Q: What chemical problem does this site pose? The target is S-phase kinase-associated protein from Blastocystis, possibly just one domain of it.

Target sequence: MKGQRHQNPNSQKQHRNTFTMSKVVKVLSKEGKEVDFSEEAAKTSKYLQTVLKEDPTCTSISTTIPCASLEIARDFLEYHVNKPMASIPKPLTDNQNFRNNIEDDFDSDLVMRLNRDEIFDLLYAAQTLQNESLVSLSAAYTASLINGKNVTELREFFQVEDDLTEEEKLQIDKENACFRI

Starting minibinder: MSKKEELEKEFEKLMKENSNNPEYKDYIELFKSKDFSFKMKKYFILILDYAMNPGGKFSAEKIYEFDE

Folding the sequences together gives this model.
């Protein structure tokens, strides 16, 4: 028979550990799901940093970001707390193998597993959180996906209907030709 | 000037700087599509700047100017 226990100076140390809970920033997705950011990671988001600075007692921050994208953004911010992402070449130096433009495989792996809708959701998340590195990474990968596409392929990629008449297309061409001259 | 008009001027600047690219006419046609939302148009400019613009000037920082 064992189990005993005791007590109790430990209770006060446990109270200090309870104070550690304030180091987590709870960010609510569009669906209302909580995604936990460390305080250090949250500070790399200009949006989250601004909210926390304006209201230091804030226990949660609501966003319009879909949960899946918010979790990806959290993983990115946590990874780069003390390891800033290297600059991505502009324009890309390797349009056939995106990974060759990216110094850290964490970053290339994070975006290259995403489909079109997921990368656009991540770009939205990055913009909403105001993290320039994540915006750049998401935009650069998308640039690699559209490289060499014609207008029909671009319309499919961006999900934009061909809603211009031939007359409207000719007028656009005429206006742009004058602009170049 | 509205944010919509400012975004259109940024796109025109990008196309003028890249008018030697034979694909720029396709980009203009897409950008002028009636169904192309303001949000996606600004991402399109940012993405094209990565795809084709050496020394590109439309940046992650600049995209915040269009958050209306």
């Amino acid at each position: 028979m064992k189990g005993q226990r005791h007590q109790n100076p430990n209770s006060q140390k446990q109270h200090r550990n309870t104070f550690t809970m304030s180091k987590v920033v709870k960010v609510l997705s569009k669906e209302g799901k909580e995604v936990d950011f460390s305080e250090e990671a949250a500070k790399t988001s200009k949006y989250l940093q601004t909210v926390l600075k304006e209201d230091p007692t804030c226990t949660s921050i609501s966003t319009t970001i879909p949960c899946a994208s918010l979790e990806i953004a959290r993983d990115f911010l946590e990874y780069h707390v003390n390891k800033p992402m290297a600059s991505i070449p502009k324009p890309l130096t390797d349009n056939q193998n995106f990974r060759n433009n990216i110094e850290d495989d964490f970053d290339s792996d994070l975006v290259m597993r995403l489909n079109r809708d997921e990368i656009f959701d991540l770009l939205y998340a990055a913009q909403t959180l105001q993290n320039e590195s994540l915006v750049s990474l998401s935009a650069a990968y998308t640039a690699s996906l559209i490289n060499g596409k014609n207008v029909t392929e671009l319309r499919e990629f961006f999900q934009v209907e061909d809603d211009l008449t031939e007359e409207e297309k000719l007028q656009i061409d005429k206006e742009n030709a004058c602009f170049r001259i | 000037m509205s944010k919509k008009e400012e975004l259109e001027k940024e796109f025109e600047k990008l196309m003028k700087e890249n008018s030697n690219n034979p694909e720029y006419k396709d980009y203009i046609e897409l950008f002028k599509s009636k169904d192309f939302s303001f949000k996606m148009k600004k991402y399109f400019i940012l993405i094209l700047d990565y795809a084709m613009n050496p020394g590109g000037k439309f940046s992650a920082e600049k995209i915040y100017e269009f958050d209306e």

A: The binder has to cover hydrophobic helix surfaces while accommodating the charged and polar groups around them. Target A139, I146, L154 and F158 offer nonpolar contact, while K90, Q127, R155 and the acidic loop around D163 offer hydrogen bonds or salt bridges. All structures and binding effects here are computed, and none has been tested experimentally. Mutations are always in the binder, and residues numbered above 68 belong to the target. Each variant is compared with the current lead, initially the starting design.

Q: Should I prioritize S to E at position 33 when choosing which binders to make?

A: No, predicted binding falls. In a binder loop, S33 hydrogen-bonds to target R155. Glutamate forms a salt bridge there and touches V160, but binder I28 and K32 lose their contacts with N176 and I172. The longer, charged side chain may fit poorly beside the target's acidic loop.

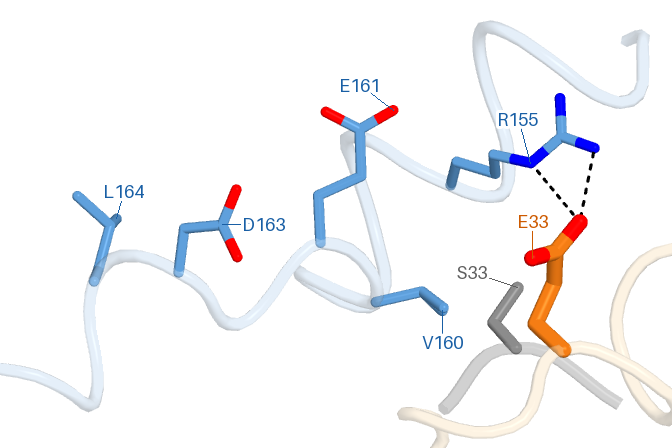
S to E at position 33 near target R155, V160 and D163, with the old side chain gray, the new one orange and target residues blue. These views use one predicted model apiece and draw its polar contacts as dashes; the text counts only contacts that most of the models share.

Q: Say whether S to N at position 33, with K to S at position 42, raises binding.

A: It doesn't; predicted binding drops sharply. N33 only grazes target R155, and S42, in the binder's third helix, cannot keep the lysine's hydrogen bond to Q127. Two polar links disappear together, so neither mutation can take the blame alone.

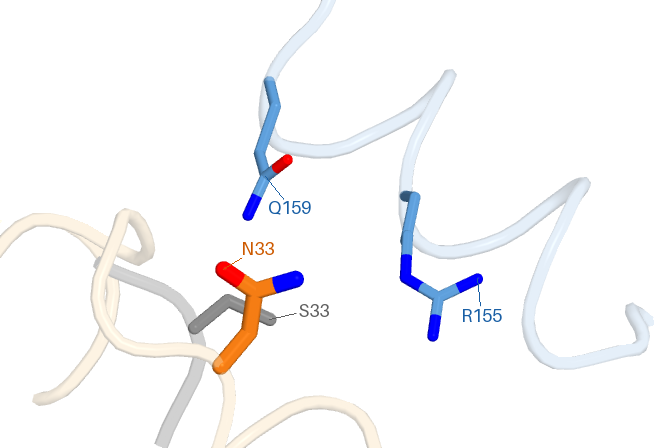
S to N at position 33 near target R155 and Q159, with the old binder overlaid on the new pose.

Q: Tag the variant with I to L at position 28 and K to L at position 34: better, worse or tie.

A: Much worse, by prediction. Neither leucine holds a contact. I28 rests against target N176, while loop residue K34 hydrogen-bonds with D163, touches L164 and forms a salt bridge with E168. Losing that network is a plausible cause, since leucine offers nothing to an acidic patch, though the two effects are not separated.

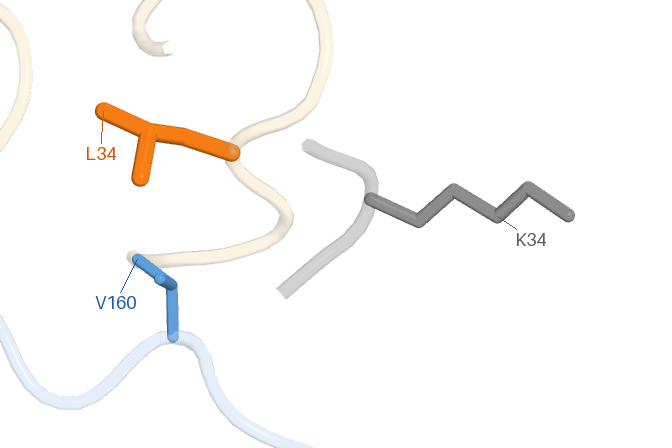
K to L at position 34 near target V160, with the old binder overlaid on the new pose.

Q: Should I prioritize I to F at position 28 with Y to Q at position 64?

A: No, binding is expected to fall. F28 reaches target I172 as well as N176. However, Y64 in the fourth helix lies against Q127 and Q130 and bonds to the N131 backbone, whereas glutamine hardly makes contact. Binder K42 and Y43 also lose their hydrogen bonds to Q127. Removing the ring may loosen this whole corner.

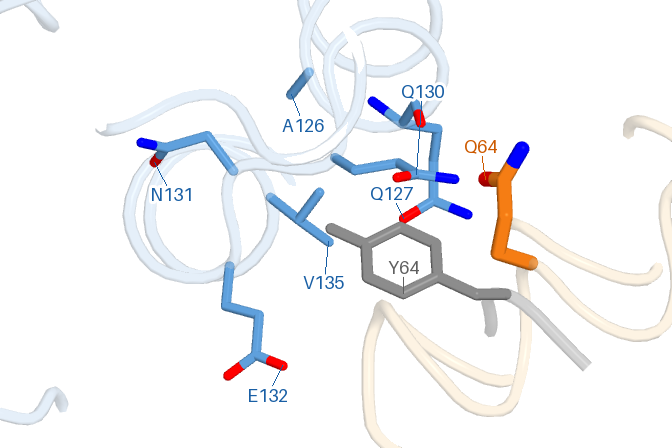
Y to Q at position 64 beside target Q127, Q130 and N131.

Q: Does A to Y at position 51 raise binding?

A: It doesn't; it lowers predicted binding. A51, at the end of the third helix, only brushes target P91 and A143. Tyrosine adds hydrogen bonds to N147 and the G148 backbone, but binder I28, E29 and K34 each lose an interaction. Making room for the ring may disturb the fit farther away.

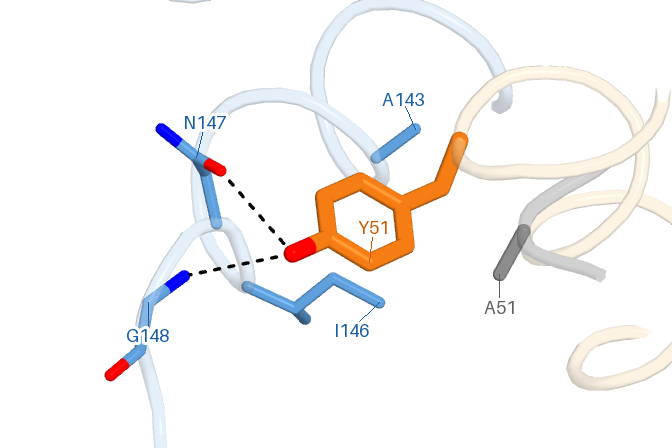
A to Y at position 51 near target A143, N147 and G148.

Q: Better, worse or tie for E to L at position 23?

A: Better in the prediction, and this variant becomes the current lead. E23, in the loop before the second helix, scarcely reaches target G148 and K149. Leucine settles against both and against N150, and binder D26 gains a hydrogen bond to the V151 backbone. A nonpolar side chain probably lies along this loop more easily than a carboxylate, which is costly to strip of water.

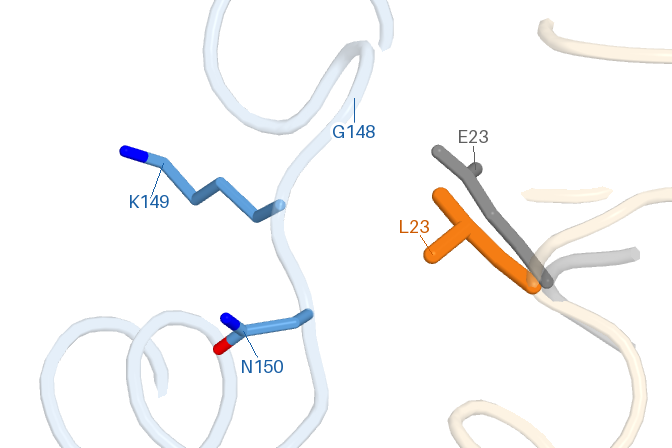
E to L at position 23 beside target G148, K149 and N150.

Q: Should I prioritize Y to L at position 24 with D to M at position 67?

A: No, modelled binding falls steeply. In the current lead, Y24 touches target N176, and D67, near the binder's C-terminus, hydrogen-bonds to Q127. L24 loses contact, and M67 touches Q127 without the bond. Neighboring L23 also comes away from G148 and K149, so both ends of the interface give something up.

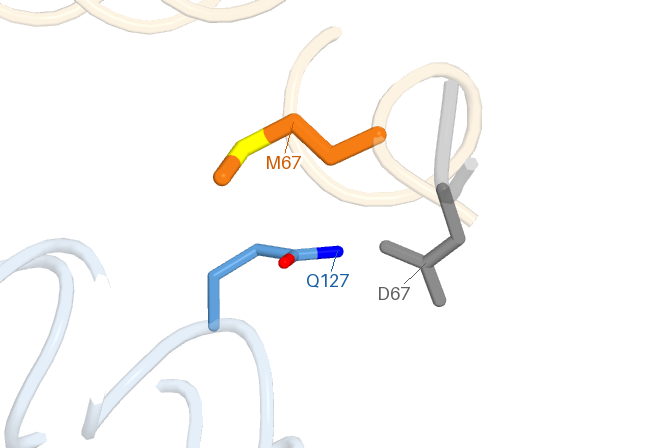
D to M at position 67 near target Q127, with the old binder overlaid on the new pose.

Q: Say whether K to N at position 25, with D to W at position 26, raises binding.

A: It doesn't; the predicted loss is large. Both sit in the second helix. N25 trades a salt bridge with target D173 for contact with I172 and a hydrogen bond to N176. W26 still touches V151 but loses N150 and the backbone hydrogen bond. L23 again slips off G148 and K149, suggesting that the pair unsettles this edge.

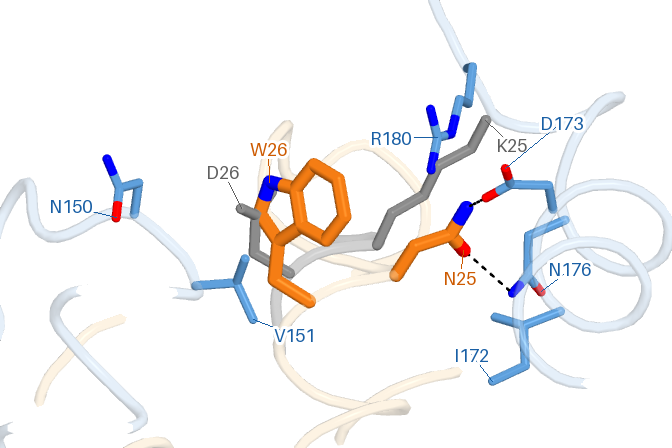
K to N at position 25 and D to W at position 26 among target N150, V151, D173 and N176.

Q: How would you tag K to Y at position 42 with M to Y at position 52?

A: Far worse, as computed. Y42 gives up the hydrogen bond to target Q127 and finds no lasting replacement. Loop residue M52 only skims P91, and tyrosine there gains a hydrogen bond to N147. As with position 51, reaching N147 brings no net benefit, although here the loss at position 42 could mask one.

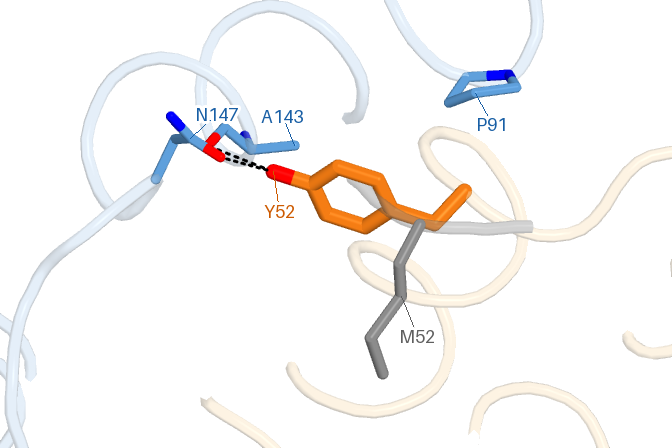
M to Y at position 52 near target P91, A143 and N147.

Q: Should I prioritize S to E at position 33 now that the current lead carries L23?

A: No, predicted binding falls sharply. Glutamate again replaces the hydrogen bond to target R155 with a salt bridge, while binder L23 loses K149 and D26 loses its bond to the V151 backbone. Binder E29 already pairs with R155, so a second acid may add little and strain the arrangement.

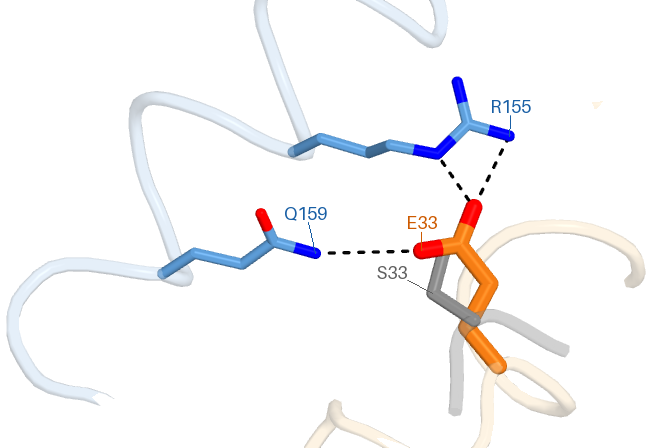
S to E at position 33 near target R155 and Q159, with the old binder overlaid on the new pose.

Q: Does L to Y at position 30 raise binding?

A: No, it lowers modelled binding. From the second helix, L30 nestles among target L154, R155, F158 and V160. Tyrosine loses V160 and the binder shifts. Binder Y27 gains contact with I146, but L23 and D26 lose interactions. The hollow seems too tight for the larger ring.

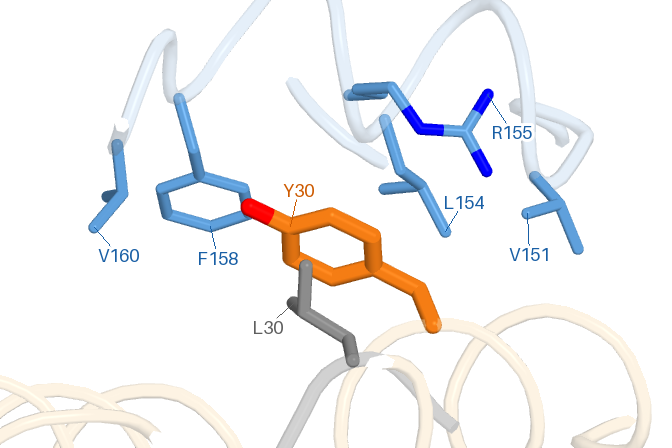
L to Y at position 30 among target L154, R155, F158 and V160, with the old binder overlaid on the new pose.

Q: Tag I to V at position 47: better, worse or tie.

A: A predicted tie, so the current lead keeps isoleucine. I47, in the third helix, touches target A139, T142, A143, I146 and F158. Valine, one carbon smaller, loses A139 and F158. The remaining hydrophobic contacts appear to be enough.

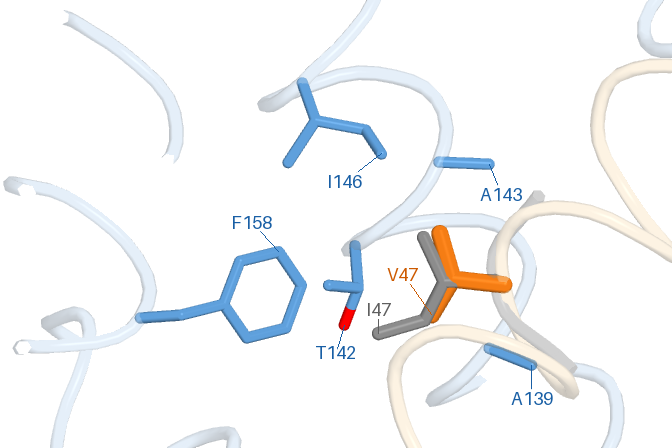
I to V at position 47 among target A139, T142, A143, I146 and F158.

Q: Should I prioritize I to V at position 28?

A: There is no particular reason to; predicted binding is about the same, and I28 stays. In the current lead it touches target I172, while valine touches N176 instead. This peripheral position seems to accept either branched side chain.

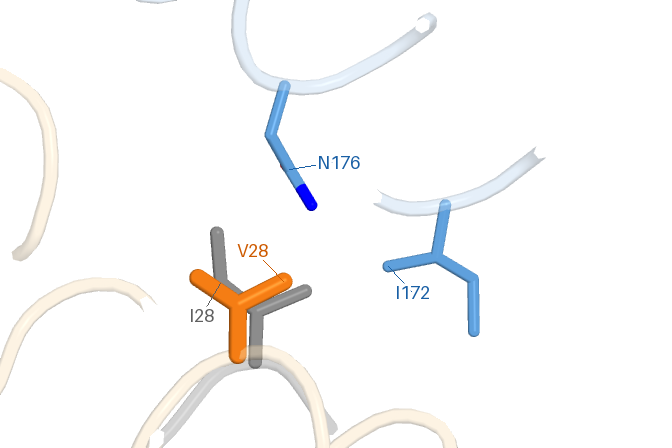
I to V at position 28 beside target I172 and N176.

Q: Say whether L to I at position 23, with D to Y at position 67, raises binding.

A: It doesn't; expected binding is much lower. I23 retains only a glancing contact with target K149, perhaps because branching nearer the backbone gives it the wrong shape for this loop. Y67 loses the hydrogen bond to Q127, as does binder K42. Either mutation could account for the drop.

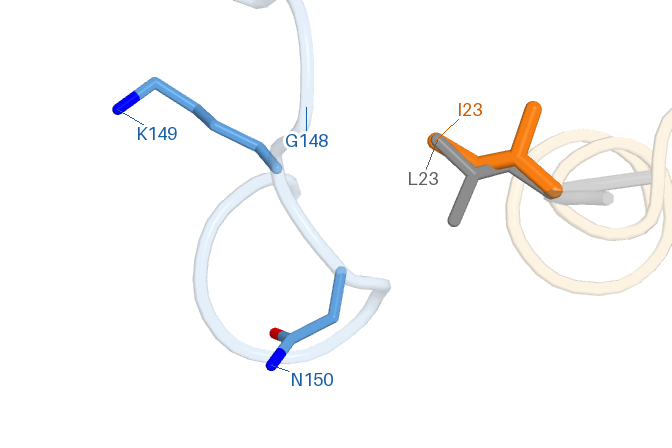
L to I at position 23 beside target G148, K149 and N150.

Q: Better, worse or tie for Y to F at position 50 with Y to F at position 64?

A: Better by prediction, and both mutations enter the current lead. F50, in the third helix, gives up the hydrogen bond to target S136 but keeps contact with I88, K90, S136, A139 and A140, and its backbone bonds to that of L92. F64 gives up hydrogen bonds to the N131 and E132 backbone, yet lies against both residues and V135, as well as Q127 and Q130. The hydroxyls may cost more to bury than their bonds repay, though the gain cannot be assigned to either position.

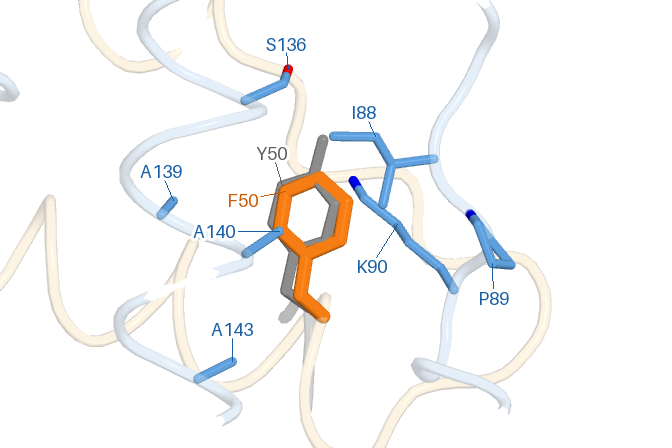
Y to F at position 50 among target I88, K90, S136, A139 and A140.

Q: Should I prioritize Y to I at position 43?

A: No, computed binding falls. Isoleucine still touches target L123 and Q127 from the third helix, but cannot make the tyrosine's hydrogen bond to Q127. Binder K42 loses its own bond to Q127, and binder E61 loses a salt bridge with target K46. This tyrosine probably helps organize the surrounding polar contacts.

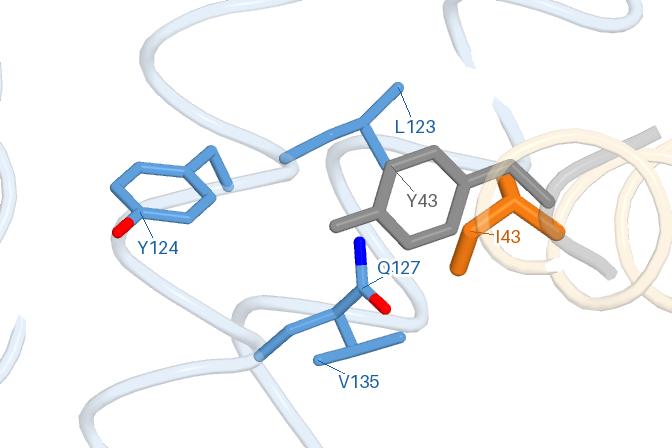
Y to I at position 43 near target L123, Y124 and Q127.

Q: Does L to V at position 30, with F to L at position 50, raise binding?

A: It doesn't; predicted binding drops a long way. V30 touches target V151 and L154 but no longer reaches R155, F158 or V160. L50 keeps only K90 and A139, and binder F58 loses its backbone hydrogen bond to K90. Both hydrophobic sites are probably underfilled, with their separate costs unknown.

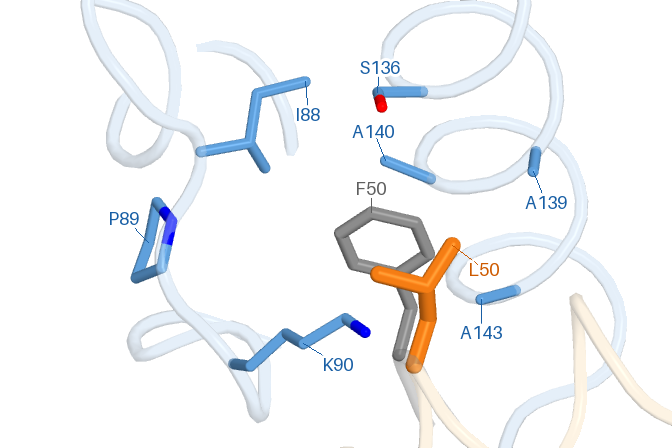
F to L at position 50 among target I88, K90, S136, A139 and A140.

Q: Which design comes out best overall?

A: The one carrying E to L at position 23 and Y to F at positions 50 and 64. It is predicted to bind far better than the start, and its modelled interface is confident.

Final sequence: MSKKEELEKEFEKLMKENSNNPLYKDYIELFKSKDFSFKMKKYFILILDFAMNPGGKFSAEKIFEFDE

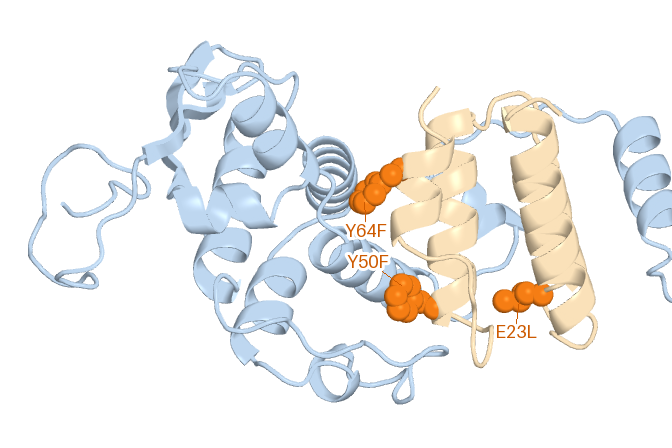
The final complex, with the target pale blue, the binder pale orange and side chains that differ from the start as orange spheres.

Q: What does this target want from a binder?

A: The predictions favor hydrophobic side chains of the right shape: leucine at 23 along the target's G148 loop, leucine at 30 against L154 and F158, and phenylalanines at 50 and 64, near A139 and V135 respectively. Positions 28 and 47 accept isoleucine or valine.

Around these, they favor keeping the binder's polar links: S33 to target R155, K34 to D163 and E168, K25 to D173, D26 to the V151 backbone, and K42, Y43 and D67 near Q127. Apart from S33 and Y43, that evidence comes from paired mutations.

They argue against glutamate at 33, tyrosine at 30 or 51, and shrinking 30 and 50 together. A new hydrogen bond or salt bridge is no assurance of better predicted binding when established contacts are lost along with it.